Fitting a nanobody to a DUF2750 protein

The surface this nanobody covers is a patchwork of helices and loops, with aromatic and aliphatic side chains lying among charged ones. It belongs to a DUF2750 domain-containing protein from a Cytophagales bacterium. All structures and binding effects here come from prediction, not measurement.

Target: MNPPNDNMNPEILDEHHKLFIQQSVESGEVWGLHCKDGWANADSCEFEEVIVYPFWSSAALAESCAIEEWNIYRPKSLDLAEFLENWCVGMYKEFILAGINWNEKMEGKEIDSLDLALQIIQELKRLNKELKYKLYKNQADLEQVLLEVISDERQTL

Starting nanobody: EVQLVESGGGLVQPGGSLRLSCAASGRTSSFSRPGWFRQAPGQEREFVALIYVIIDREDYSDSAKGRFTISRDNAKNTVYLQMNSLKPEDTGVYFCAANFRAARGNDYWGQGTQVTVSS

Co-folded model of the target and the binder:
């Protein structure tokens, strides 16, 4: 519980966000902190009763946060296509936000997982990169499905 | 707590224009997916326009496309809806939402502003 994130320099937050997008697309993977009991997570600093799962764009960034109560965790990578099609979709359904490139004080942005997925796809498109997906025919199909989730919810007000 | 203050509604003749504003105050740090919805008497609330802030994309309902423009001013934490070429069927109460479906229990809605298009 805590508001340190409220005081972080916005320019640094934006730099960490940009780095996440760039490095994840470049490497084809994202990193979390994992142990036998599951993945590290925290309460949202902005929203009550909302959980955040943090992710990092490199193993080193994730490792830097495996301290104190998180010292039992180790960096574990997720394939970027799997992150987009399984994790982001599943997290949205469970109302779980994505933390991105948090520092060792657990400071950093919290982002809606569908918005994060769409942003990563946008960067992939800018670089003319196409990932292989297990659940979707191609990247455009995944992108359309992500947008349709929100569009469908607009119809059921 | 977050409060949304809508303004700019009123009575206008067909073919006219109005600009709605929605200003957020309180402690929210983000408008990740702001939008406008409207409700005519006896009808369900319907989608008008939405911004996906993170990817800089705007979506519109079929009835709004080409006539309405949604925009935002980050510095003022304010979202706008420019409505041109208004028709009688645009009449209704217009509601803004701050984080539409971005953190479920926290969509935050305004109380609405009345738009009446009538000769």
């Amino acid at each position: 519980m805590n508001p340190p994130n409220d005081n972080m320099n916005p320019e640094i937050l934006d730099e960490h966000h940009k780095l996440f997008i760039q490095q994840s697309v470049e490497s084809g993977e994202v990193w979390g902190l994992h142990c036998k009991d599951g993945w590290a997570n925290a309460d949202s600093c902005e929203f009550e009763e909302v959980i955040v799962y943090p992710f990092w764009s490199s193993a080193a960034l994730a490792e830097s946060c495996a301290i104190e109560e998180w010292n039992i965790y180790r960096p574990k990578s997720l394939d970027l296509a799997e992150f987009l099609e399984n994790w982001c979709v599943g997290m949205y359904k469970e109302f779980i936000l994505a933390g991105i490139n948090w520092n060792e004080k657990m400071e950093g942005k919290e982002i809606d997982s569908l918005d994060l997925a769409l942003q990563i796809i946008q960067e992939l498109k800018r670089l003319n990169k196409e990932l292989k997906y297990k659940l979707y025919k191609n990247q455009a199909d995944l992108e359309q499905v992500l947008l349709e989730v929100i569009s469908d919810e607009r119809q059921t007000l | 707590e977050v409060q949304l203050v809508e303004s700019g509604g009123g009575l206008v003749q067909p073919g006219g224009s109005l600009r709605l504003s929605c200003a957020a105050s309180g402690r929210t740090s983000s408008f990740s997916r702001p939008g406008w919805f409207r409700q005519a008497p006896g009808q369900e609330r319907e989608f008008v326009a939405l911004i996906y802030v993170i990817i800089d994309r705007e979506d519109y309902s079929d009835s709004a496309k080409g006539r309405f423009t949604i925009s935002r001013d980050n510095a003022k934490n304010t979202v706008y809806l420019q409505m041109n070429s208004l028709k009688p069927e645009d009449t209704g109460v217009y509601f803004c939402a701050a984080n539409f479906r971005a953190a479920r229990g926290n969509d935050y809605w305004g109380q609405g502003t009345q738009v009446t298009v009538s000769s």

Residues are numbered sequentially along each chain, not by an antibody scheme. Replacements are always in the binder. Each candidate is built on and compared with the reference, the best design so far.

1. Problem: Does R33V+N99L compromise binding? Solution: Yes, severely, the prediction says. In the reference, binder R33 in CDR1 forms salt bridges with target D112 and D115 and rests on I150, while binder N99 in CDR3 only grazes target F47. The candidate has no reliable pose. Valine cannot pair with acids, a plausible cost, but the replacements are not separated.

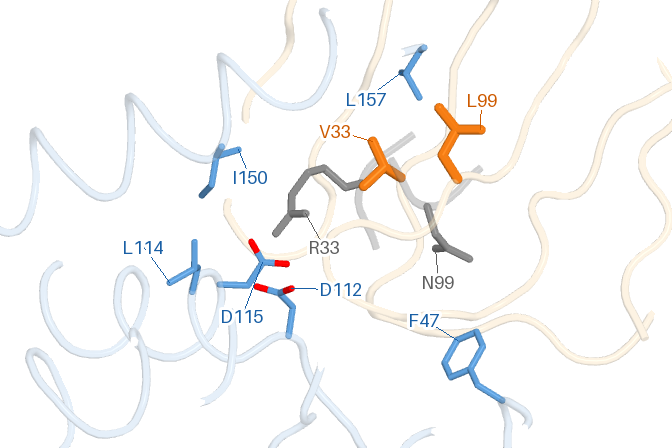
R33V+N99L near target F47, D112 and D115, with old side chains gray, new ones orange and target residues blue. In every panel, a dashed line is a polar contact in that particular model; the text counts only contacts that most of the models share.

2. Problem: Is I55V+N106K a favourable change? Solution: No, it is predicted to be very unfavourable. Binder I55 in CDR2 lies against target L118, Q119 and Q122, and binder N106 in CDR3 against target F47. Valine shortens one side chain and lysine puts charge on the other, but with no trustworthy pose, the cause stays open.

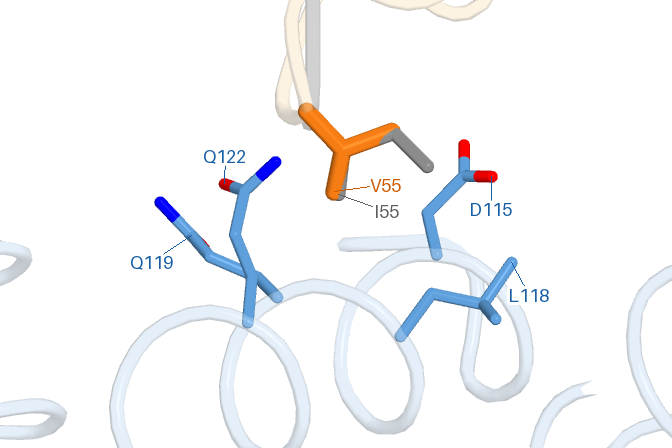
I55V laid onto the earlier design's pose, beside target L118, Q119 and Q122.

3. Problem: Does I54N+N99L help, hurt or do neither? Solution: It helps, as modelled. Binder I54 in CDR2 leans on target D115 and Q119. Asparagine hydrogen-bonds to D115, touches I111 and adds a backbone hydrogen bond to Q119, so a polar group seems to suit this spot. Binder L99 meets target L157, and the pose shifts, with binder R33 trading target D112 for E153. Either replacement may contribute, and both enter the reference.

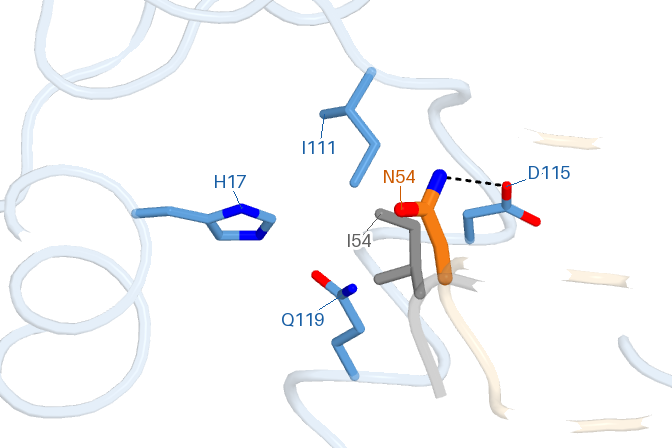
I54N beside target I111, D115 and Q119.

4. Problem: Does binding survive I55V+R57F intact? Solution: No, predicted binding weakens drastically. In the reference's CDR2, I55 contacts target L118 and I150, and R57 contacts target L147. The candidate finds no dependable pose. Both candidates with I55V have ended this way, hinting that isoleucine's extra carbon matters.

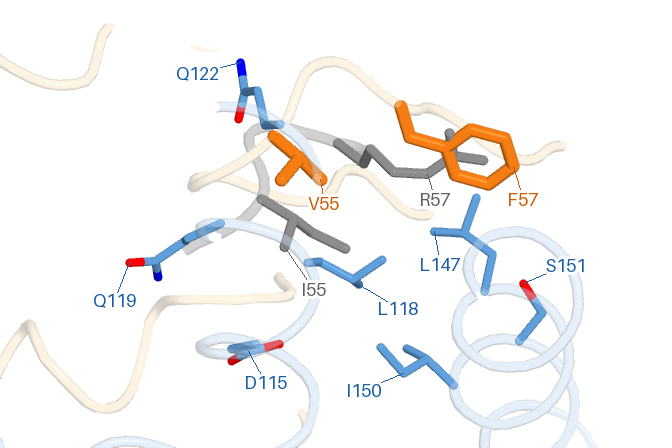
I55V+R57F near target L118, L147 and I150.

5. Problem: Does S32N+F100V compromise binding? Solution: No, it is predicted to strengthen it. Binder F100 in CDR3 touches target F47, V50 and L97, whereas valine keeps only F47. In CDR1, S32 skims target D115, and asparagine skims D112 as well. Binder A102 gains target F47, and the backbone of I55 bonds to target Q122, though R101 loses a hydrogen bond to target Y92. Perhaps the smaller side chain lets CDR3 settle, but neither replacement is isolated. Both join the reference.

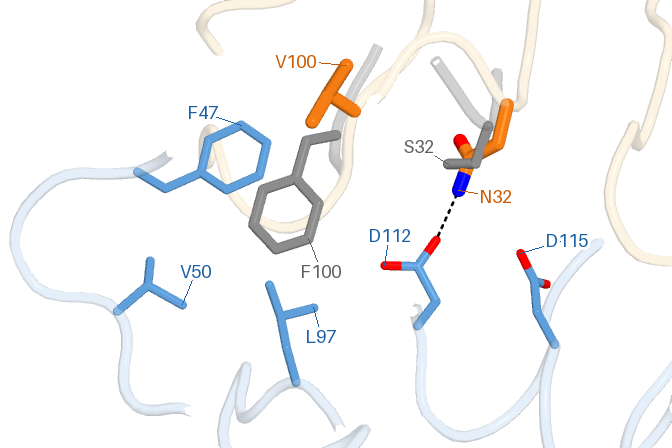
S32N+F100V near target F47, V50, L97, D112 and D115.

6. Problem: Is V100D+D107T good for binding? Solution: No, the model finds it unfavourable. Aspartate at binder position 100 still meets target F47, but offers a charge where valine offered a hydrocarbon, probably a poorer match for the ring. In CDR3, D107 has no lasting contact, and threonine only brushes target L157.

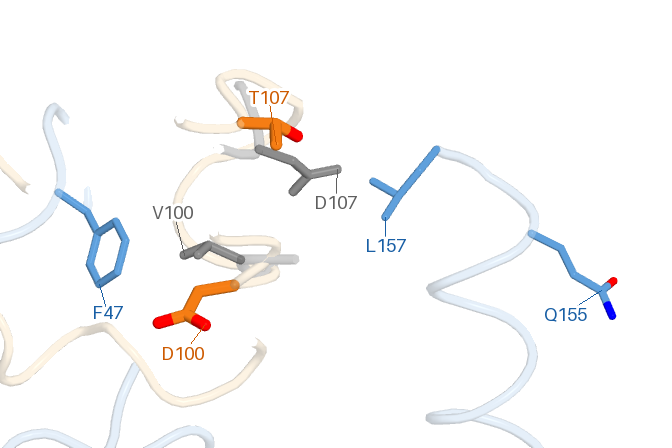
V100D+D107T near target F47 and L157.

7. Problem: How does Y52S+R57F rate? Solution: It hurts predicted binding badly. Binder Y52 in CDR2 covers target I150, while serine merely skirts D115. Phenylalanine at 57 keeps target L147 and adds I150 and S151, but binder I55 loses its backbone bond to target Q122. The new ring apparently cannot make up for the lost one.

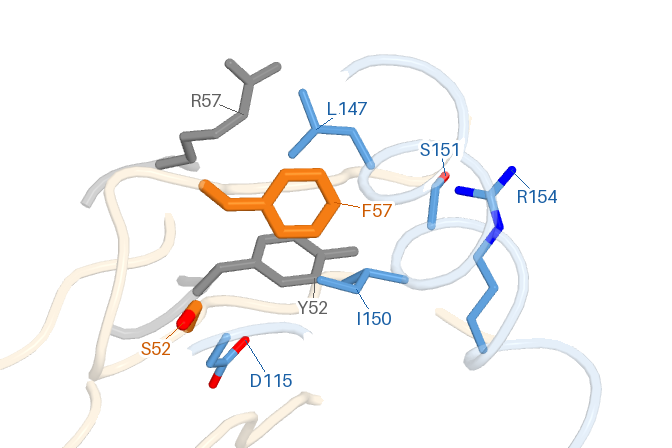
Y52S+R57F near target D115, L147, I150 and S151.

8. Problem: Does binding come through D59W+R101K intact? Solution: No, it is computed to weaken sharply. Binder D59 in CDR2 forms a salt bridge with target R154. Binder R101 in CDR3 lies against target Y92 and F95 and hydrogen-bonds to the Y92 backbone. Tryptophan lacks the charge and lysine lacks arginine's flat tip, but no credible pose emerges to show which matters.

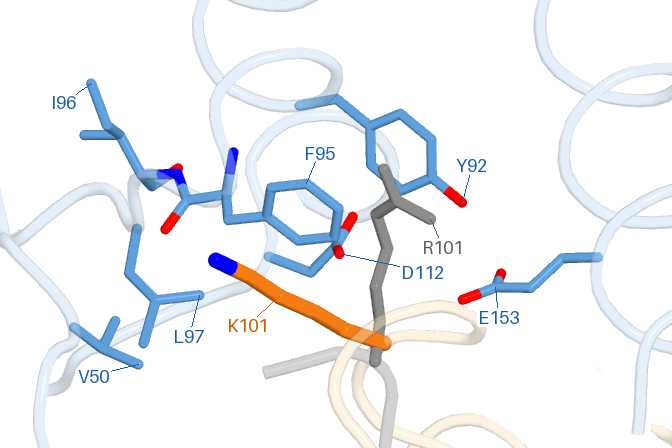
R101K near target Y92 and F95.

9. Problem: Is binding compromised by D59W+D107H? Solution: Yes, heavily, in the prediction. Again the pose is unresolved. Since binder D107 has no persistent contact to lose, suspicion falls on replacing D59, the partner of target R154, with a bulky neutral ring.

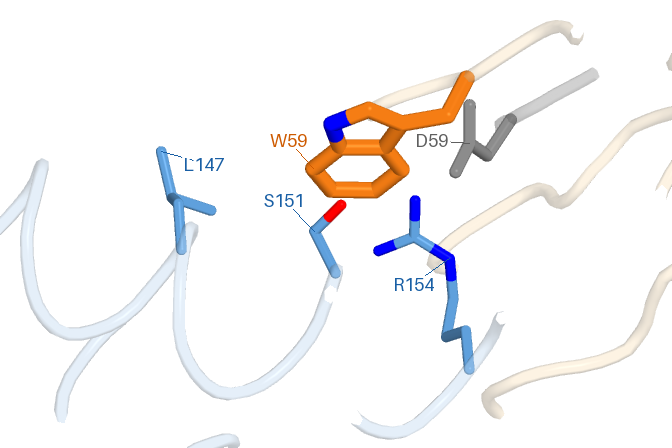
D59W near target L147, S151 and R154.

10. Problem: Would you call R57K+R101T favourable? Solution: No, it is expected to be strongly unfavourable. Lysine at binder position 57 preserves the contact with target L147. Threonine at 101 leaves target Y92 and F95 for a hydrogen bond to D112 and a contact with E153, and binder A102 loses target F47. Giving up the aromatic patch is the likelier cost.

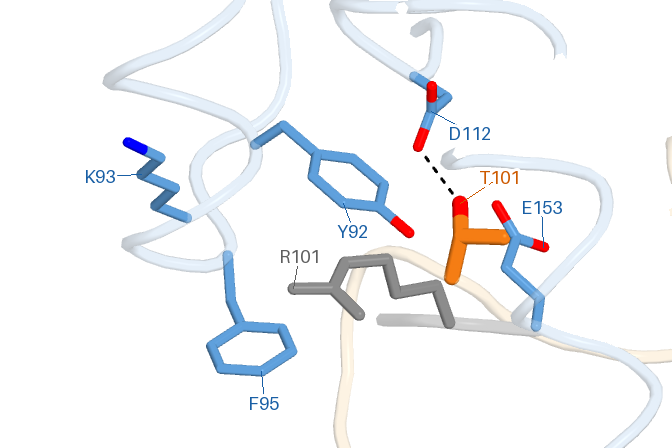
R101T among target Y92, F95, D112 and E153.

11. Problem: Is N32S+R33H helpful, harmful or neutral? Solution: Very harmful, as computed. Restoring serine at binder position 32 alters only glancing contacts. Histidine at 33, shorter than arginine and mostly uncharged, loses the salt bridges to target D115 and E153 and hardly reaches D115. Binder R101 picks up E153 but drops its bond to the target Y92 backbone, apparently a poor exchange.

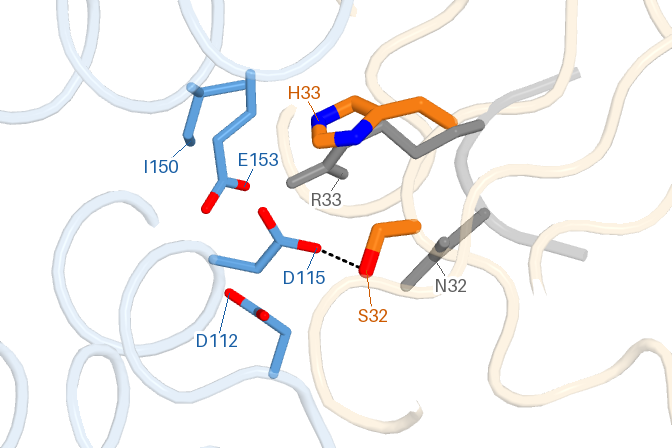
N32S+R33H near target D112, D115 and E153.

12. Problem: Does binding survive N54G+D59S? Solution: Modelled binding falls steeply. Glycine at binder position 54 gives up asparagine's hold on target I111, D115 and Q119, leaving faint contact with Q119 and Q122. Serine at 59 reduces the salt bridge with target R154 to a hydrogen bond. Either loss could outweigh the contacts gained by binder N32 and R33.

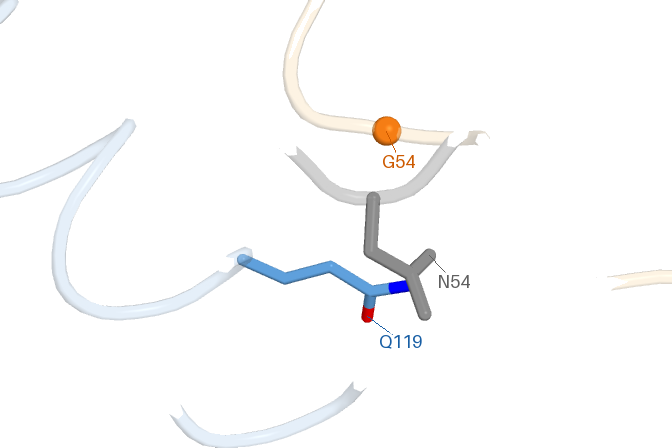
N54G near target Q119, with the old binder laid onto the new pose.

13. Problem: Does S29T+D107G compromise binding? Solution: Yes, predicted binding declines. Threonine keeps the hydrogen bond that binder S29 in CDR1 makes to target E46, and position 107 has no stable contact either way. The contacts do not explain this result, though glycine might loosen CDR3.

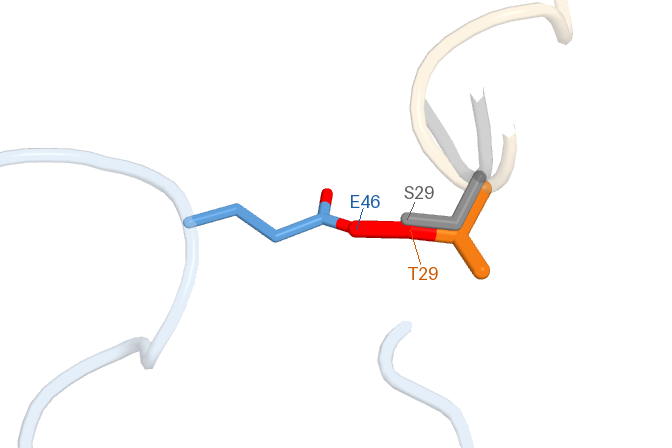
S29T beside target E46.

14. Problem: Is R27G+D59G a change for the better? Solution: No, it is modelled as far worse. Binder R27 in CDR1 rests against target E46, and binder D59 pairs with target R154. Neither glycine holds on to the target. Removing side chains that face opposite charges probably costs attraction as well as surface.

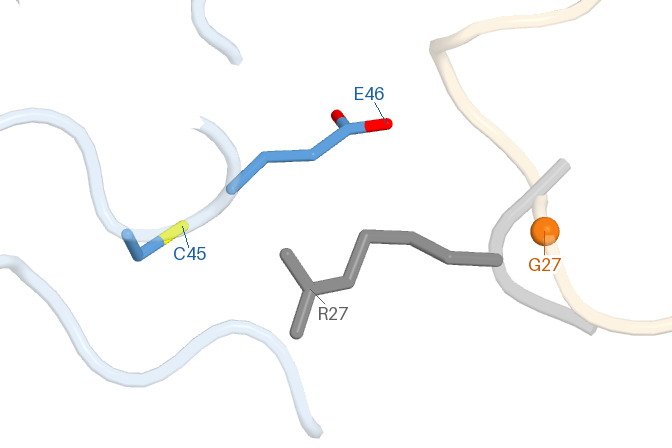
R27G near target C45 and E46.

15. Problem: Does N32E+I55W help or hurt? Solution: It hurts greatly, by prediction. Tryptophan at binder position 55 keeps isoleucine's contact with target L118 and the backbone bond to Q122, adding Q119, L147 and a hydrogen bond to D115. But glutamate at 32 replaces a neutral amide with negative charge close to target D115. Repulsion may outweigh the added packing, or the ring itself may fit poorly.

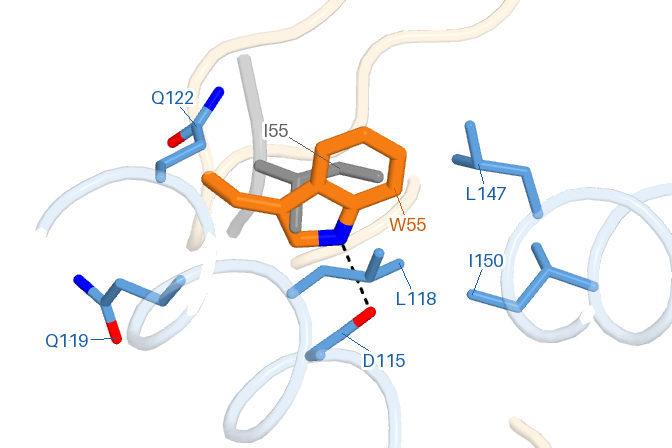
I55W among target D115, L118, Q119, Q122 and L147.

16. Problem: Does N54V+R104L leave binding intact? Solution: No, the computed loss is large, and the pose becomes uncertain. Valine cannot reproduce the side-chain hydrogen bond from binder N54 to target D115. Leucine removes the charge of binder R104, which lies against target F95 from CDR3. Either could be responsible.

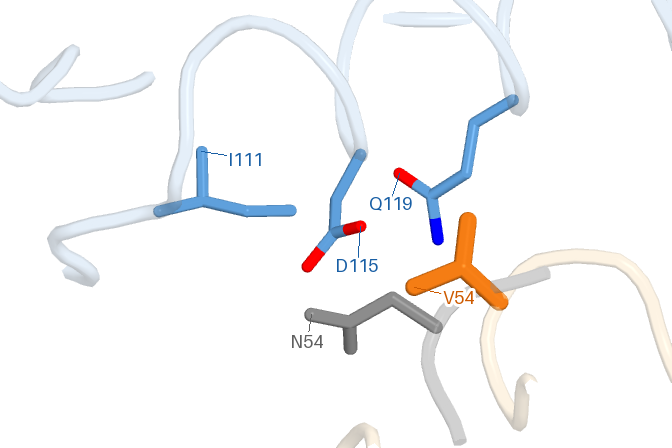
N54V near target I111, D115 and Q119.

17. Problem: Does R27H+R33E compromise binding? Solution: Yes, it is predicted to weaken. Histidine at binder position 27 loses target E46. Glutamate at 33 forfeits the salt bridges to target D115 and E153 and sits near the like charge of D115. The pose shifts, and binder R101 leaves target F95. However, E33 pairs with target R154, which may explain why the decline is milder than with the valine or histidine candidates at 33.

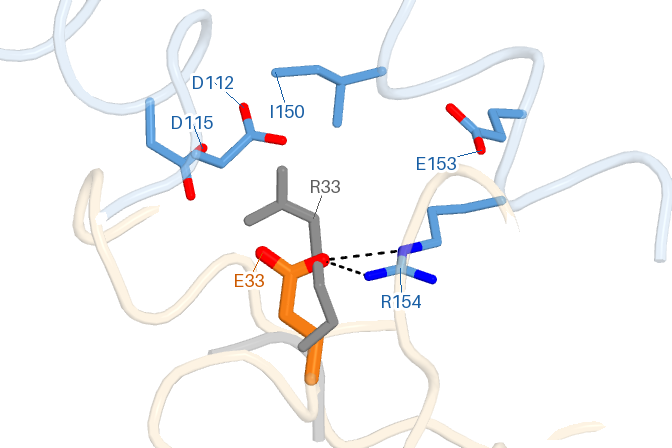
R33E near target D115, E153 and R154.

The best design overall is candidate 5, carrying S32N+I54N+N99L+F100V. It is predicted to bind far better than the start, with a confidently modelled interface.

Final nanobody: EVQLVESGGGLVQPGGSLRLSCAASGRTSSFNRPGWFRQAPGQEREFVALIYVNIDREDYSDSAKGRFTISRDNAKNTVYLQMNSLKPEDTGVYFCAALVRAARGNDYWGQGTQVTVSS

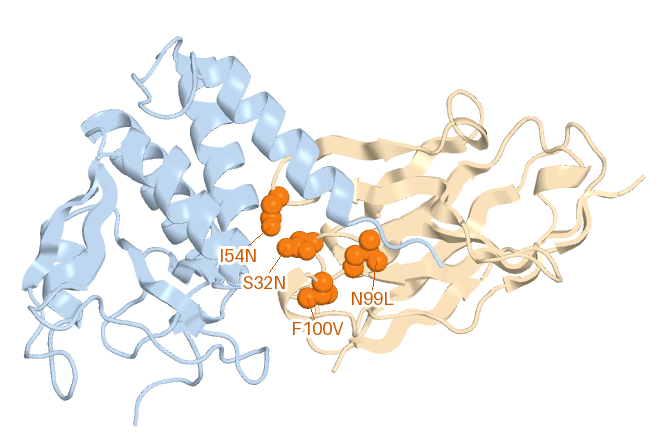
The final complex, with the target pale blue, the binder pale orange and side chains that differ from the start as orange spheres.

What does this target want? Since replacements come in pairs, each preference is an inference. The predictions favour matched charges, with binder R33 against target D115 and E153, and binder D59 against target R154. They favour hydrogen bonding from binder N54 to target D115, and from S29 to target E46, where R27 also rests.

For packing, they favour binder Y52 over target I150, I55 against L118 and R57 along L147. In CDR3, the preferred set is L99 beside target R154, small nonpolar V100 and A102 against target F47, and long arginines at 101 and 104 on the aromatic patch of target Y92 and F95.

The predictions argue against acids at binder positions 32, 33 and 100, shrinking 52, 55 or 101, and removing the amide at 54 or the charge at 59. Extra contacts from larger rings at 55 or 57 are no guarantee of better predicted binding.